# Sequence changes in a nanobody designed against a phenylalanine--tRNA ligase domain

The target is the B5 domain of the phenylalanine--tRNA ligase beta subunit from Mycoplasmoides gallisepticum.

Target sequence: EYHQQVKVNYDKIRSLLGSMNYLPDAMIQKSLTDLGFLVEDDLVYVPSYRNDIYNWQDLVEELLKILNINLFQP

Starting nanobody (the binder), numbered sequentially rather than by an antibody scheme: QVQLQESGGGLVEAGGSLRLSCLGSGLISDLLATGWFRQAPGKEREFVASITSRGRYINYADSVKGRFTISRDNAKNTVYLQMSSLKPEDTAVYYCAGIDGFARKVWGQGTQVTVSS

All structures and binding effects described here are computed predictions, not experimental measurements.

1. G35I/I99R is computed to be strongly unfavorable relative to the starting design, which remains the parent sequence. In the parent, CDR3 residue I99 lies against the target's loop residues L71 and F72, and G35 in CDR1 grazes F72. The variant has no reliable modelled placement. A charge at this hydrophobic patch, added bulk at position 35, or both could be responsible.

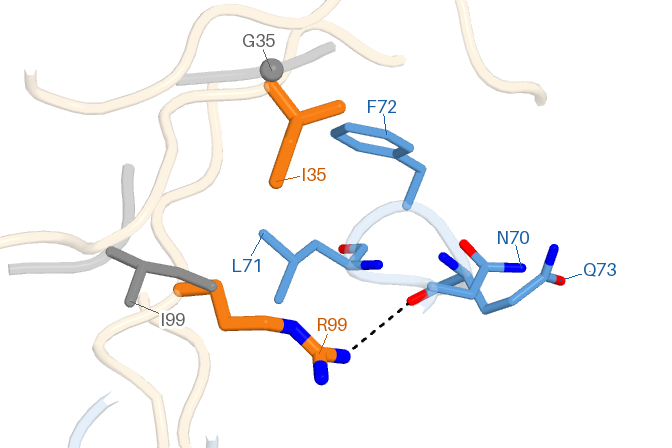
G35I/I99R near target N70, L71, F72 and Q73, with old side chains in gray, new ones in orange and target residues in blue. These views use one predicted model apiece and draw its polar contacts as dashes; some don't hold up in repeat predictions, and the text doesn't count them.

2. With T52S/R54G/K105I, the modelled interaction gets weaker, and the changes are dropped. In CDR2, serine keeps the contact and hydrogen bond that T52 makes with target E61. G54 retains a backbone hydrogen bond to E61 but loses the arginine's salt bridge to target D58. Binder position 105 gives up a marginal contact with target F72, and binder Y57 trades packing against target N68 for a backbone hydrogen bond to E61. No single change can be blamed.

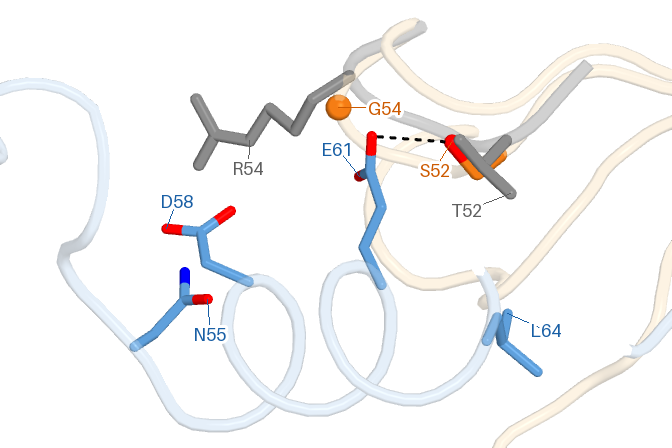
T52S/R54G beside target N55, D58, E61 and L64.

3. G35V/S53R is predicted to be highly deleterious and is not kept. The parent's S53, in CDR2, forms a backbone hydrogen bond to target E61, but the variant cannot be positioned with confidence. As in trial 1, a branched side chain replaces G35, suggesting little room near target F72, although the arginine's effect is not separated here.

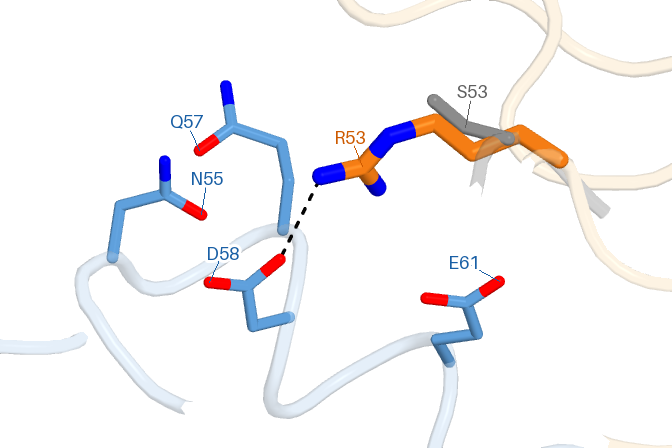
S53R with target N55, Q57, D58 and E61.

4. S53R/Y57F improves predicted binding and gives the new parent sequence. In place of the serine's backbone hydrogen bond, R53 rests against Q57 and forms a salt bridge with D58 on the target helix, a natural pairing for arginine. Binder F57 keeps the tyrosine's packing with target L64, K65 and N68 but cannot hydrogen-bond to N68. Binder R56 loses its salt bridges to D58 and E61. The presence of R53 here points to G35V as the likelier problem in trial 3.

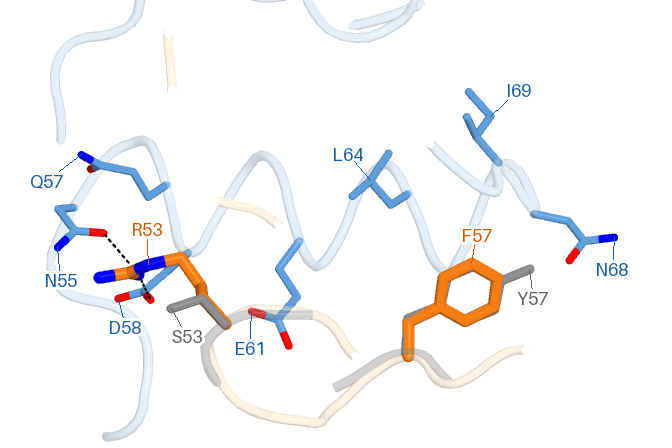
S53R/Y57F among target N55, Q57, D58, E61, L64 and N68.

5. T52S/G101R is predicted to destabilize the complex severely, so the parent stands. Binder T52 hydrogen-bonds to target E61, while G101 in CDR3 sits at the edge of target K12, L16 and W56. No dependable binding mode emerges for the variant. Because serine preserved the E61 contact in trial 2, suspicion falls on R101, which may bring a positive charge too close to K12.

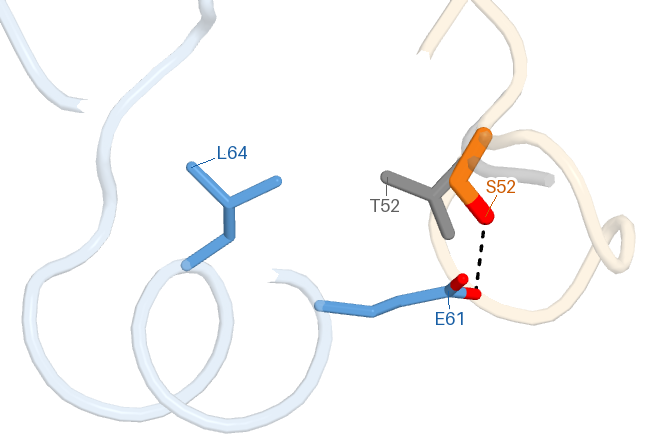
T52S next to target E61 and L64.

6. Predicted binding is greatly reduced by R53N/G98D, which is discarded. Asparagine lacks the charge that pairs binder R53 with target D58, and aspartate introduces a charge where CDR3 residue G98 skims target F72. Either could be costly, but the modelled arrangement is too uncertain to tell.

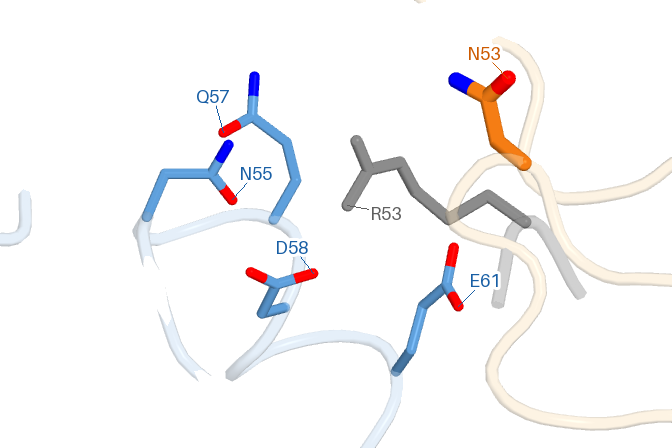
R53N near target N55, Q57, D58 and E61.

7. I99Y/D100I is computed to be very unfavorable and is not retained. Tyrosine may be too large for the space binder I99 fills against target L71 and F72. The neighboring D100 has only a glancing contact with target L16, though it could help shape CDR3. The variant yields no trustworthy complex in which to check either idea.

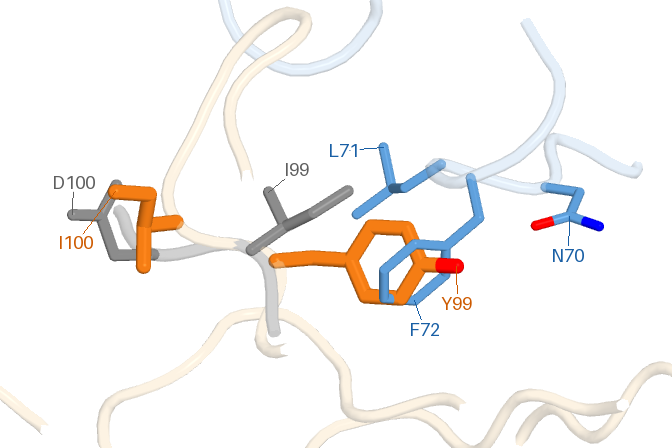
I99Y/D100I overlaid on the parent's pose, with target N70, L71 and F72.

8. The modelled interaction gets much weaker with G35L/G55N/F102H, leaving the parent unchanged. Binder G55 makes a backbone hydrogen bond to target E61, possibly through a CDR2 conformation that suits glycine. F102 in CDR3 only brushes target K12 and L16, and leucine again adds bulk at binder position 35. Without a credible placement of the variant, these effects cannot be separated.

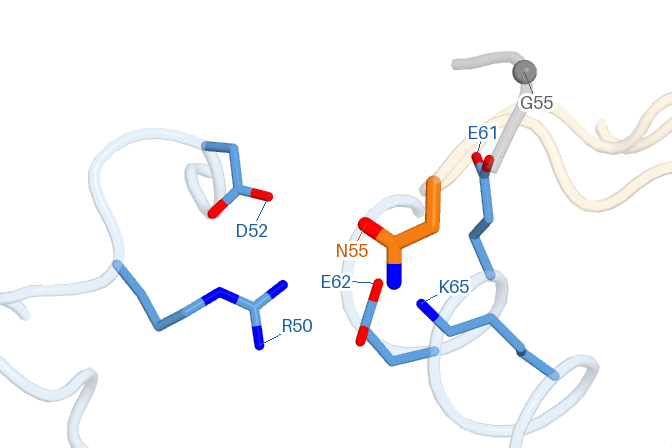
G55N overlaid on the parent's pose, with target R50, D52, E61, E62 and K65.

9. A33T/R54G/F57Y is predicted to be beneficial, and all three changes are carried forward. In CDR1, T33 extends the alanine's contact with target F72 to L71, and binder A97 now also meets F72. The restored Y57 hydrogen-bonds to target N68 again. G54 gives up a salt bridge to target D58 but keeps its backbone hydrogen bond to E61, while binder R56 regains a salt bridge to E61. R54G may be easier to accommodate than in trial 2 because the parent now has R53 to pair with D58.

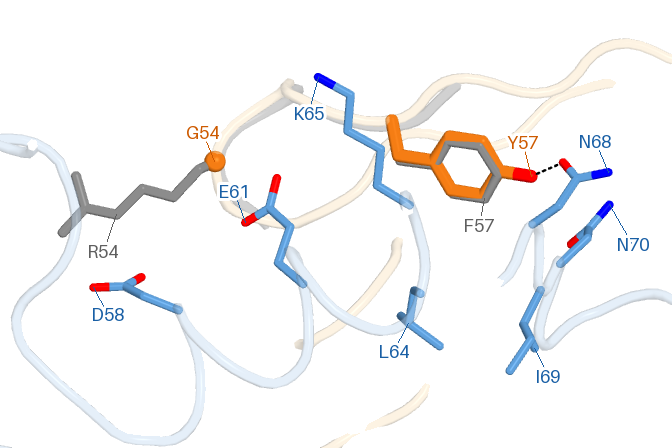
R54G/F57Y with target D58, E61, L64, K65 and N68.

10. G101L/R104N sharply reduces predicted binding and is set aside. In the current parent, the backbone of G101 hydrogen-bonds to target K12; L101 loses this bond and lies against target Q57. CDR3 position 104 has no persistent target contact as either arginine or asparagine. The lost bond may matter, but these contacts do not clearly account for so large an effect.

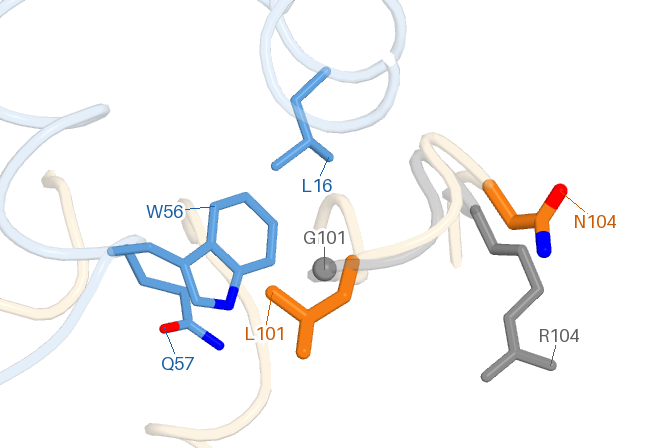
G101L/R104N in the vicinity of target L16, W56 and Q57.

11. T52L/G54A/R56F is predicted to destabilize the complex greatly, and the parent is retained. All three binder positions hydrogen-bond to target E61 in the parent. R56 also forms salt bridges with target D52, E61 and E62, despite the like charge of target R50 nearby. The variant has no well-defined placement, plausibly because leucine and phenylalanine cannot supply the polar interactions this acidic surface needs.

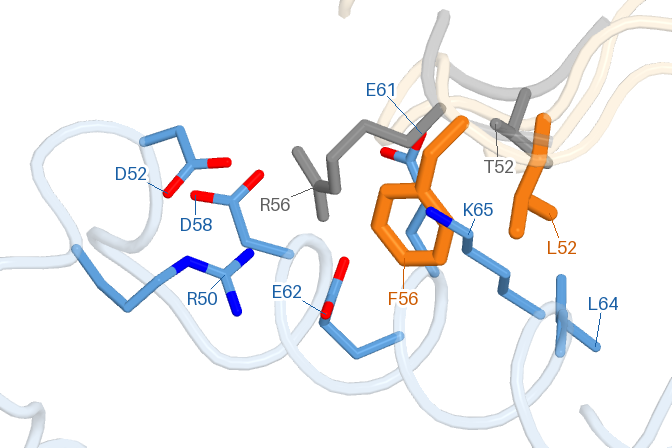
T52L/R56F overlaid on the parent's pose, with target R50, D52, D58, E61 and E62.

12. T34D/I99V/G101Q is computed to be strongly unfavorable and goes no further. The smaller V99 still reaches target L71 and F72, and CDR1 position 34 stays marginal to F72. Q101 loses the backbone hydrogen bond to target K12 and only skirts K12 and L16. Binder framework residue F47 loses contact with target N70, while R56 gains a salt bridge to target D58. The missing K12 bond echoes trial 10, but a looser fit or the new charge near F72 could also contribute.

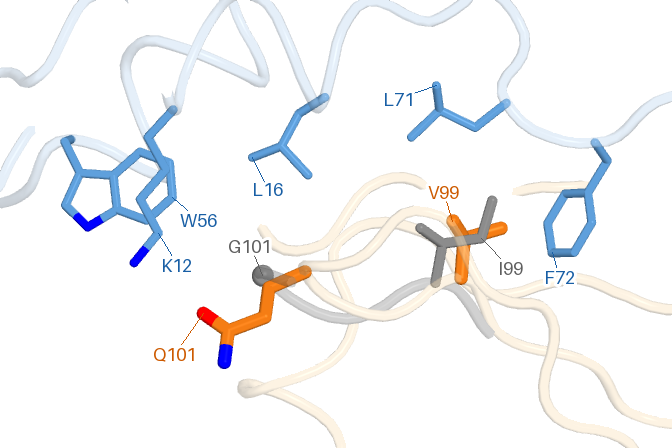
I99V/G101Q with target K12, L16, W56, L71 and F72.

13. G35M/D100N is predicted to be severely deleterious and is not adopted. The original binder residues make only slight contact with target F72 and L16, respectively, and the variant's position is unresolved. Even flexible methionine may be too large at position 35, although removing the charge of D100 remains another explanation.

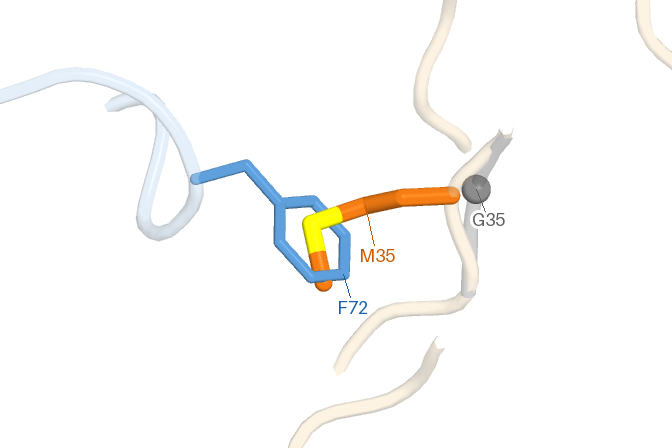
G35M overlaid on the parent's pose, beside target F72.

14. With G101L/F102D, the modelled interaction gets stronger, and this variant becomes the parent sequence. D102 replaces the phenylalanine's peripheral contact with a salt bridge to target K12. L101 lies against target Q57 and, unlike in trial 10, preserves the backbone hydrogen bond to K12, suggesting that the aspartate helps hold CDR3 in place. Binder L32 shifts from Q57 to the more hydrophobic target residues V60 and L64. The predicted gain comes despite binder Y57 losing its hydrogen bond to target N68, and binder R56 exchanging its salt bridge to target D52 for a hydrogen bond to that residue's backbone.

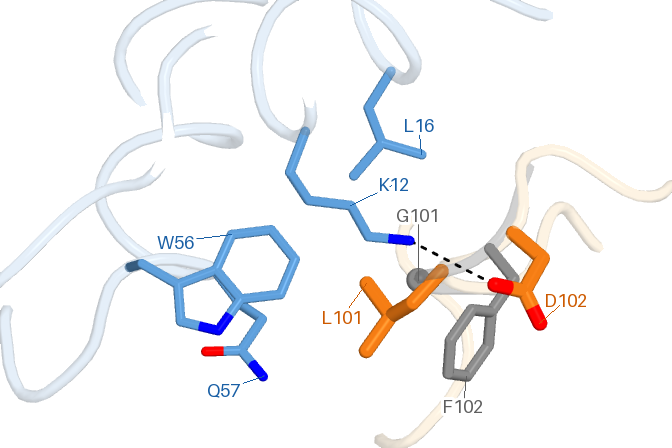
G101L/F102D beside target K12, L16, W56 and Q57.

15. Predicted binding is much reduced for S50Y/G55L, so neither change is kept. The small S50 in CDR2 sits directly against target F72, where a tyrosine ring could crowd the interface. Leucine may also disturb the backbone hydrogen bond from binder G55 to target E61. Both explanations are tentative, since the variant cannot be placed reliably.

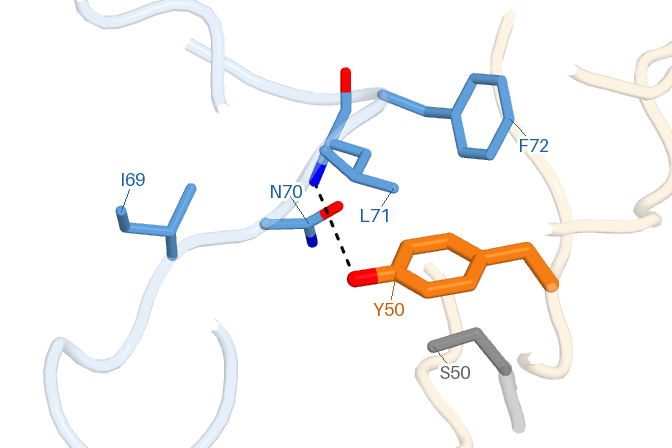
S50Y near target I69, N70, L71 and F72.

16. L32N/S50Y is computed to be highly unfavorable, and the parent stays as it is. L32 in CDR1 covers target L16, V60 and L64, a nonpolar surface poorly matched to asparagine. As in trial 15, a variant carrying Y50 has no convincing binding mode, consistent with crowding at target F72, though neither trial isolates that change.

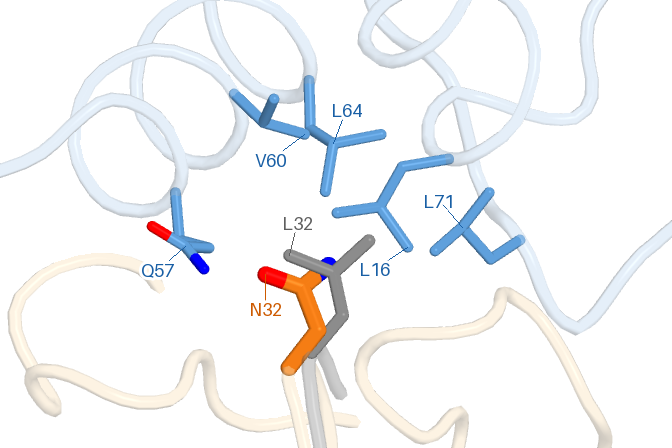
L32N with target L16, Q57, V60, L64 and L71.

The best design overall comes from trial 14 and differs from the start by A33T/S53R/R54G/G101L/F102D. Its predicted binding is greatly improved, and its interface is modelled with confidence.

Final sequence: QVQLQESGGGLVEAGGSLRLSCLGSGLISDLLTTGWFRQAPGKEREFVASITRGGRYINYADSVKGRFTISRDNAKNTVYLQMSSLKPEDTAVYYCAGIDLDARKVWGQGTQVTVSS

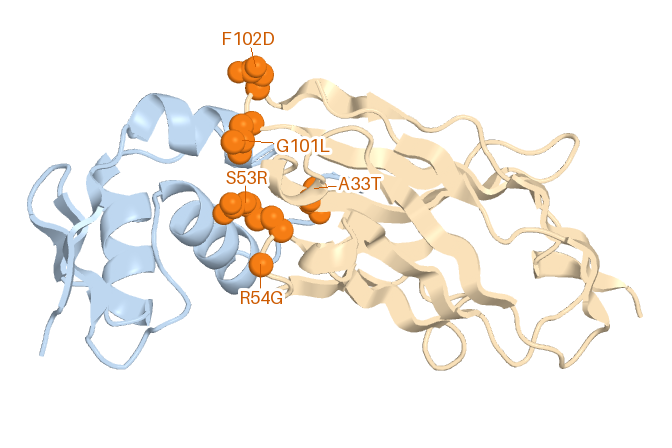
The whole final complex, with the target in pale blue, the binder in pale orange and side chains that differ from the start as orange spheres.

Against this target, the predictions favor a close-fitting, largely nonpolar pocket for the loop bearing F72. Binder T33, F37, F47, S50, A97 and I99 line that pocket, with small residues at positions 35 and 50 apparently leaving room for the ring. The helical face is matched by hydrophobic L32 against target L16, V60 and L64, and by an aromatic residue at binder position 57 against target L64, K65 and N68.

For the acidic patch at target D58, E61 and E62, the predictions favor arginines at binder positions 53 and 56, together with hydrogen bonds to E61 from T52 and the backbones of G54 and G55. Target K12 is best served by an acidic residue at binder position 102 and a backbone hydrogen bond from position 101, where leucine is favorable only in the company of D102.

The models argue against bulk at binder positions 35, 50 and 55, charged residues beside target F72, arginine near target K12, a polar replacement for L32, and hydrophobic replacements for T52 and R56. Because every trial combines changes, these preferences are inferences from the combinations rather than isolated effects of single residues.